A nanobody against the PB1 domain of Auxin response factor 2

A surface that mixes charged side chains, exposed backbone and nonpolar patches asks a binder to replace the water around each with a suitable partner. The PB1 domain of Arabidopsis thaliana Auxin response factor 2 poses this problem along its strands and adjoining loops. All structures and binding outcomes described here come from computation, with no experimental measurement behind them.

Target sequence: RSCTKVHKQGIALGRSVDLSKFQNYEELVAELDRLFEFNGELMAPKKDWLIVYTDEENDMMLVGDDPWQEFCCMVRKIFIYTKEE

Starting nanobody: EVQLVESGGGLVQPGGSLRLSCAASGFTSSDDPMYWVRQAPGKGLEWVSEIIVGFNIIKYPQSVRGRFTISRDNAKNTLYLQMNSLRPEDTAVYYCAKDEFDDGDSDDGEASLVRGQGTLVTVSS

Predicted structure:
Amino acid sequence: RSCTKVHKQGIALGRSVDLSKFQNYEELVAELDRLFEFNGELMAPKKDWLIVYTDEENDMMLVGDDPWQEFCCMVRKIFIYTKEE
Amino acid sequence: EVQLVESGGGLVQPGGSLRLSCAASGFTSSDDPMYWVRQAPGKGLEWVSEIIVGFNIIKYPQSVRGRFTISRDNAKNTLYLQMNSLRPEDTAVYYCAKDEFDDGDSDDGEASLVRGQGTLVTVSS
């Protein structure tokens, strides 16, 4: 599997990323920050954004909770949402 | 093939209400985002609502929050936009839309936006 779909809350067209290019979550988050023009906010210590993913069973989980290799095998789609209600 | 057909537009006075419909076919995933977007004369596309039915996630920009409501009838595979308290600046062609990704191996790929023909909403005295 070479590409994973990523959606940011709002009108932005979805993007795709090749997870095989990354070795860890920090590299993924840095690329998502660049792609969606977060200007470093996605990497900030006090995040206003949540990064979640869905697996093949459509469960929604936080990115970062599992070992990187297991995440790469499970992920179907990634969503980036604001924490605000 | 994904197909989206909008309807329900028309002429309405400021302060009025209108309900748009979008008949959708050609896809089965309830965990993909669907959108309402609009394009006013001489302007680009503006996002006005987003829904992911399978996760019960609904989002609006501040410009329409409290006035517009997105919903979906799963049995009819139909998306709705209830628009209340309409203003002249809401005048636009409204489209329902969904992202469509290539099946390619391209890194950093950008989806294309599948939308219907649009339905014109005119808010004027």
């Amino acid at each position: 599997r070479s590409c994973t779909k990523v959606h940011k809350q709002g009108i932005a067209l979805g993007r795709s990323v090749d997870l095989s290019k990354f070795q860890n979550y920090e590299e993924l988050v840095a690329e998502l920050d660049r792609l969606f023009e977060f200007n470093g906010e996605l990497m900030a210590p006090k995040k206003d954004w949540l990064i979640v993913y869905t697996d093949e069973e459509n469960d929604m989980m936080l990115v970062g909770d599992d070992p990187w290799q297991e995440f790469c095998c499970m992920v179907r789609k990634i969503f980036i949402y604001t924490k605000e209600e | 093939e994904v197909q989206l057909v909008e309807s329900g537009g028309g002429l309405v006075q400021p302060g009025g209400s209108l309900r748009l419909s979008c008949a959708a076919s050609g896809f089965t995933s309830s965990d993909d985002p669907m959108y309402w977007v609009r394009q006013a004369p001489g302007k680009g596309l503006e996002w006005v609502s987003e829904i992911i039915v399978g996760f019960n996630i609904i989002k609006y920009p501040q410009s329409v929050r409290g006035r517009f409501t997105i919903s979906r009838d799963n049995a009819k595979n139909t998306l709705y936009l209830q628009m209340n308290s309409l203003r002249p600046e809401d005048t636009a062609v409204y489209y329902c839309a969904k992202d469509e990704f290539d099946d390619g191996d391209s890194d950093d790929g950008e989806a294309s936006l599948v939308r219907g023909q649009g339905t014109l909403v005119t808010v004027s005295s």

Residues are numbered sequentially along each chain, without an antibody numbering scheme, and substitutions are always in the binder. Initially, D31 and D32 of the binder's CDR1 loop pair with target K77. CDR2 covers target M60, F79 and Y81, while CDR3 runs along target L13 to S16. This nanobody is the first working design, the one that is edited and used for comparison.

The design D105Y/S106Y scores about level with it and is set aside. The original CDR3 residues only graze the target. Y105 now hydrogen bonds through its backbone to target R1, and Y106 lies against target R1, C3 and D18, hydrogen bonding to the last. Binder D99 and F101, however, lose their packing against target H7, which may offset the gains.

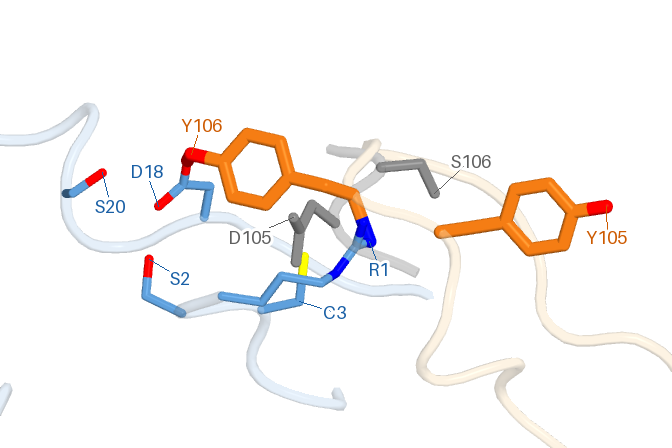
D105Y/S106Y beside target R1, C3 and D18, with old side chains gray, new ones orange and target residues blue. Only one of the repeated predictions is pictured each time, with dashes for its possible hydrogen bonds; the text follows the consensus of the predictions, so the two can differ.

F55H, in CDR2, is predicted to be tolerated, without a gain, and is not kept. Histidine preserves the phenylalanine's contacts with target T54, N58 and M60 and adds hydrogen bonding to N58. Such bonds replace others made with water, so their net value can be small.

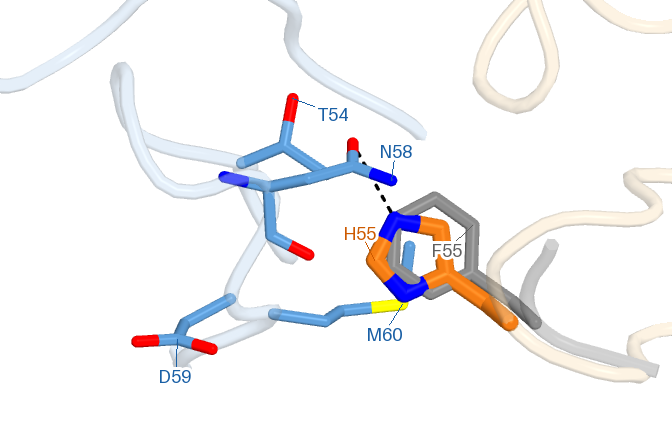
F55H with target T54, N58, D59 and M60.

P33L/F101E also leaves predicted binding much as it was, and the working design stands. In CDR1, leucine takes over the proline's contacts with target H7 and F79. In CDR3, the phenylalanine's broad contact with target K5, H7 and G14 to S16 gives way to a salt bridge with target K77, possibly an even trade.

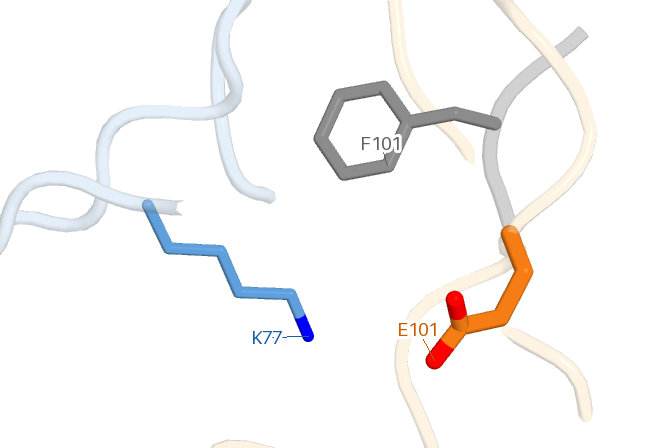
F101E and target K77, with the old binder laid onto the new pose.

P33V/F55H is predicted to be advantageous and becomes the working design. Valine keeps target H7 and F79 covered, and histidine again hydrogen bonds to target N58, now joined by binder S30. The gain comes despite the loss of CDR1's salt bridges to target K77. Since F55H alone is neutral, the benefit seems to come from valine or from the pairing.

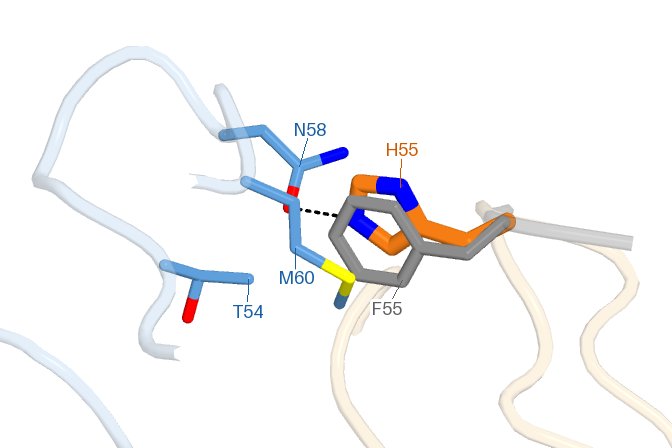
F55H among target T54, N58 and M60.

With E50T/H55T, the nanobody is expected to be a weaker binder, and both substitutions are dropped. E50, in CDR2, hydrogen bonds to target H7 and the backbone of G10, whereas the shorter threonine only touches target F79. T55 retains target M60 but loses the bond to N58. Either loss of polar pairing could account for the decline.

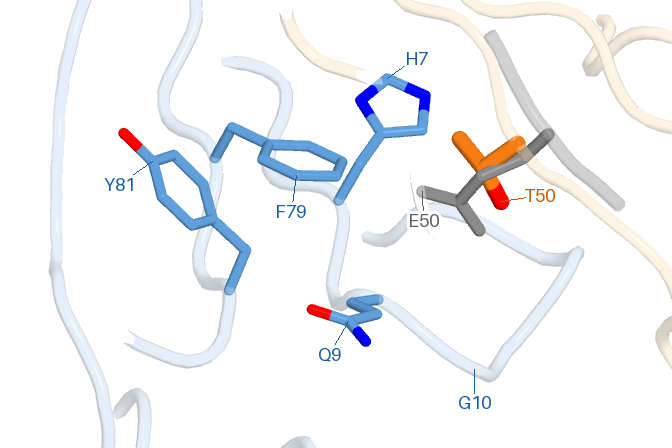
E50T near target H7, Q9, G10 and F79.

E50L/S112M scores below the working design and is discarded. Leucine still rests against target Q9, but its side chain cannot make the glutamate's hydrogen bonds. In CDR3, S112 only brushes target L13, and methionine finds no lasting partner. Position 50 is the likelier cause, though this pair does not isolate it.

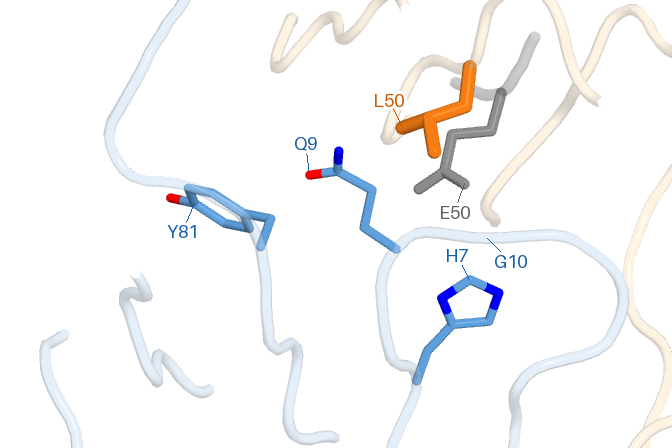
E50L with target H7, Q9, G10 and Y81.

I52L/E110N is far more likely to bind, by the model, and both substitutions are carried forward. In CDR2, leucine stays on target F79 while giving up the isoleucine's contact with Y81. In CDR3, asparagine lies against target L13 and R15, as glutamate did, and adds a hydrogen bond to R15. The glutamate had formed no salt bridge there, so a neutral amide may fit at little cost. Neither substitution can be credited alone, and these modest contact changes do not fully explain so large a gain.

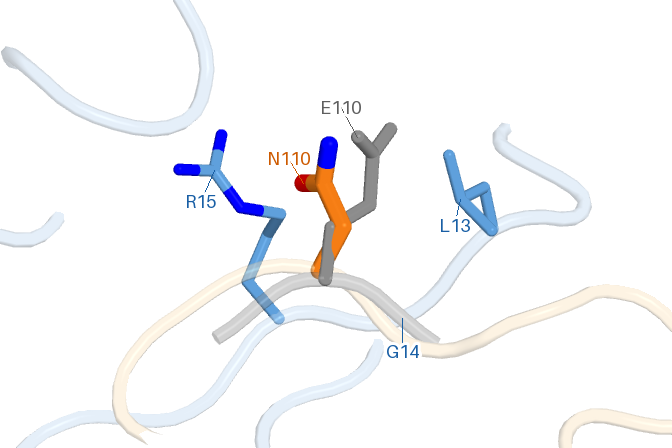
E110N alongside target L13, G14 and R15.

D107P makes little difference to the prediction and is not adopted. In the working design this CDR3 aspartate merely skims target S16. Proline settles against target C3 and D18, while binder F101 loses touch with target S16. As with the earlier tyrosines, extra contact in this area brings no evident reward.

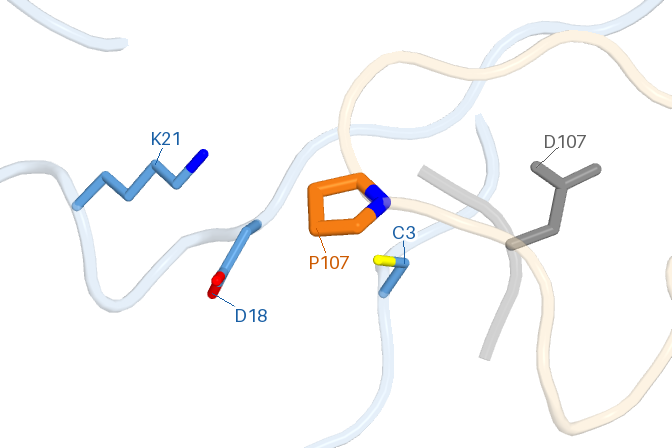
D107P with target C3, D18 and K21, the old binder overlaid on the new pose.

K59S/N110L is predicted to be severely damaging and is rejected. In CDR2, lysine spans target Q9 and Y81, while serine hydrogen bonds to Q9 but no longer reaches Y81. Leucine at 110 abandons target L13 and the bond to R15, touching A12 instead. The whole binder shifts, and its V33 leaves target F79, which suggests that one or both original residues help set the orientation.

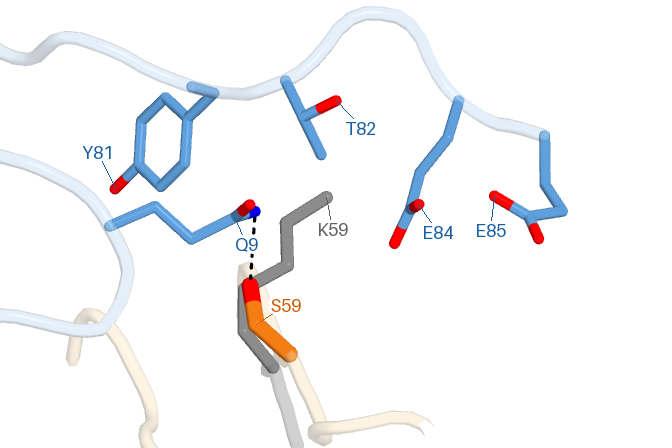
K59S near target Q9, Y81, E84 and E85.

Y35S scores above the working design and replaces it. This CDR1 tyrosine hydrogen bonds to target H7 and lies against H7 and A12, whereas serine scarcely reaches A12. Binder L113 gains contact with target L13, but N110 loses its hold on target R15. Removing a bulky ring may let the surfaces settle together, although the contacts alone do not explain the improvement.

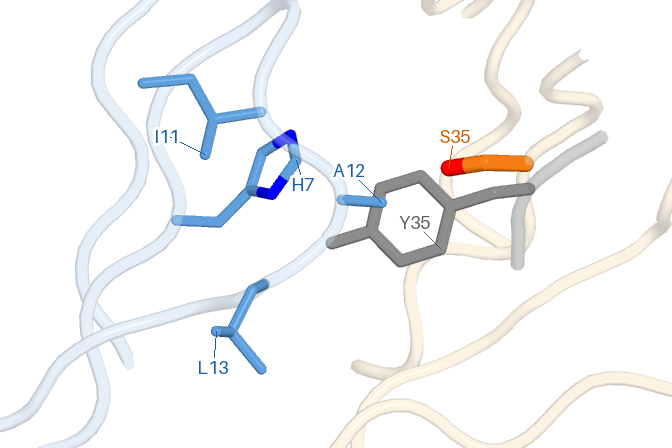
Y35S beside target H7, I11, A12 and L13.

E50L, now made alone, is expected to give a much weaker binder and is not retained. The hydrogen bonds to target H7 and G10 disappear. Leucine turns to target F79, and binder V33 and L52 both lose contact with that ring. Here the damage traces to a single position, and it suggests that the glutamate both satisfies polar groups and leaves the neighboring nonpolar packing undisturbed.

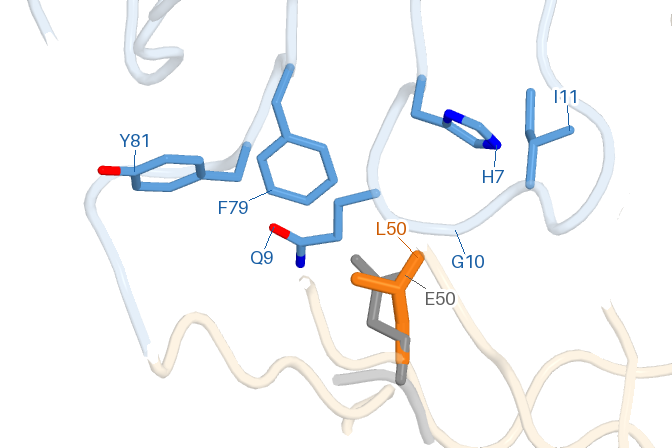
E50L among target H7, Q9, G10 and F79.

The model treats S29E as neutral, so serine stays. This CDR1 position goes from having no regular partner to forming a salt bridge with target R76, while binder H55 loses a hydrogen bond to target N58. An ion pair at the rim, probably well exposed to water, may be worth little.

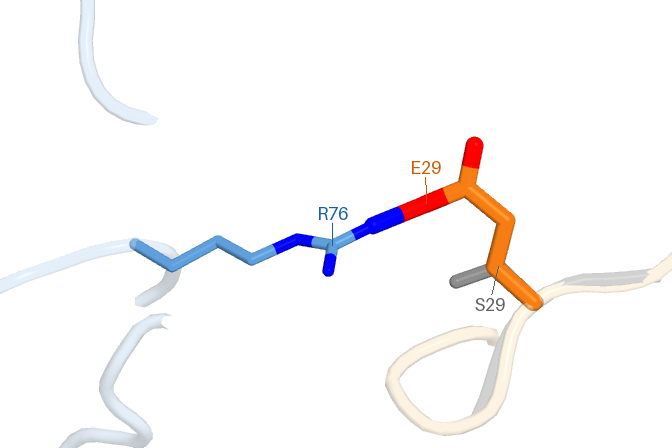
S29E and target R76.

V33Q/L113I is far less likely to bind, by the model, and goes no further. In the working design, V33 covers target H7 and F79, and CDR3's L113 covers target A12 and L13. The variant cannot be placed reliably on the target, so its contacts are unknown. A polar amide against the aromatic patch and altered branching at 113 are both plausible causes.

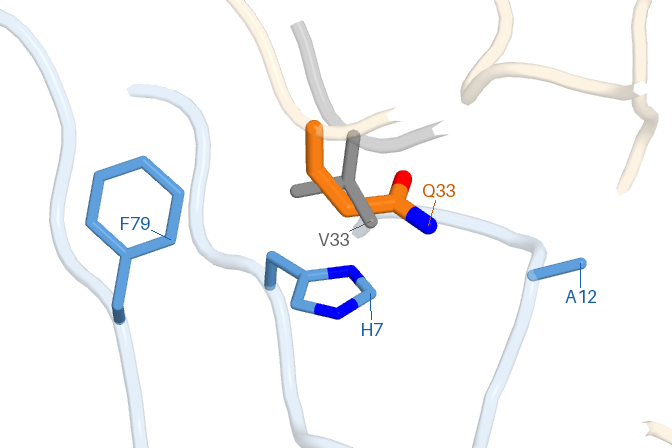
V33Q with target H7, A12 and F79.

D99N/D108G, both in CDR3, is predicted to be damaging, and the aspartates remain. D99 touches target L13 and hydrogen bonds to the backbone of G14, whereas asparagine only contacts target A12. Glycine at 108 removes the salt bridge to target R15. The binder changes position, consistent with one or both acids anchoring the loop.

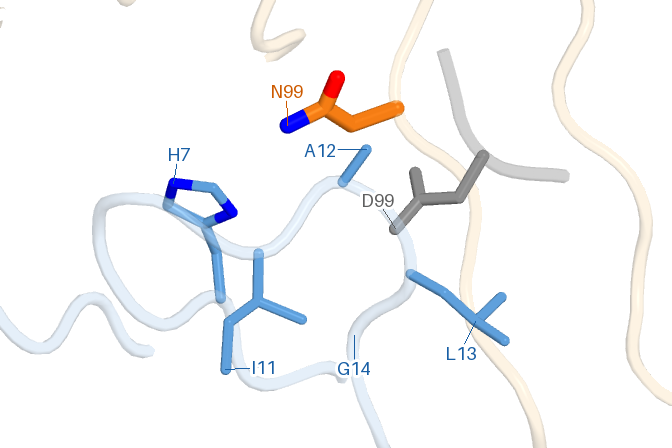
D99N near target H7, A12, L13 and G14.

S35V/I57M scores on a par with the working design and is left out. Valine makes fuller contact with target A12 than serine does. In CDR2, methionine keeps the isoleucine's contact with target Y81 but loses M60, and binder L113 slips off target L13. Small gains and losses may cancel.

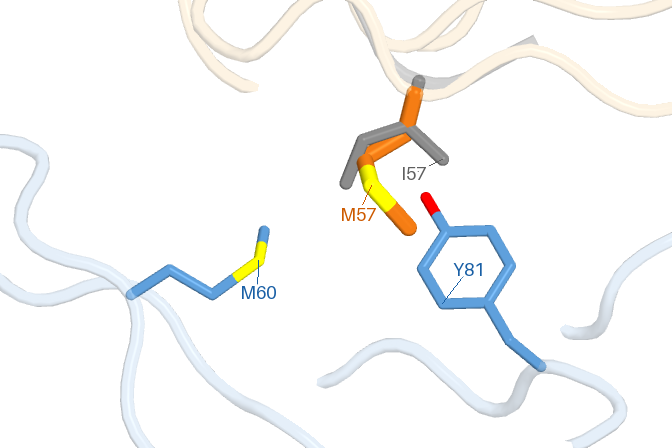
I57M with target M60 and Y81.

The best design overall carries P33V/Y35S/I52L/F55H/E110N. It is expected to be a much stronger binder than the starting nanobody, and its interface is modelled with confidence.

Final sequence: EVQLVESGGGLVQPGGSLRLSCAASGFTSSDDVMSWVRQAPGKGLEWVSEILVGHNIIKYPQSVRGRFTISRDNAKNTLYLQMNSLRPEDTAVYYCAKDEFDDGDSDDGNASLVRGQGTLVTVSS

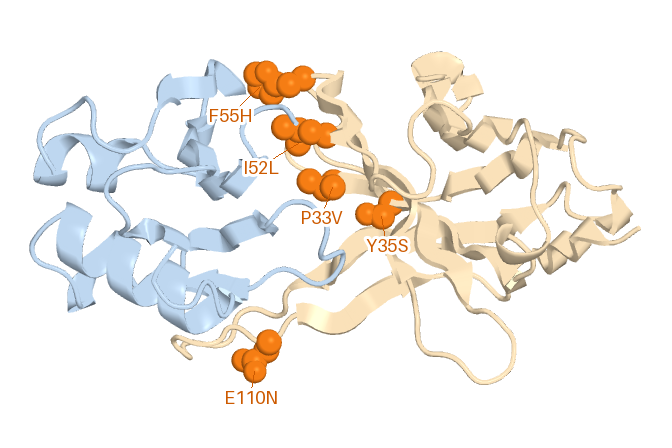
The whole final complex, with the target pale blue, the binder pale orange and side chains that differ from the start as orange spheres.

The predictions favor a binder that combines specific polar anchors with moderately sized nonpolar side chains. The clearest preference is for glutamate at binder position 50, reaching target H7 and the G10 backbone. The aspartates at 99 and 108, facing target G14 and R15, are supported as a pair. Around these, the favored design places V33 and L52 on target F79, I57 and K59 on target Y81, and L113 on target A12 and L13. Position 35 fares better with small serine than with tyrosine. Position 55 accepts phenylalanine or histidine, and asparagine at 110 is favored together with L52, although it keeps no steady contact in the final complex.

The predictions argue most directly against leucine at 50. From paired substitutions, they also counsel caution over shortening 50, 55 or 59, putting glutamine at 33, leucine at 110 or isoleucine at 113, and removing the acids at 99 and 108. Added contacts near target C3, D18 and R76 bring no predicted advantage, so preserving the central hydrogen bonds and the packing around them appears to matter more than enlarging the interface.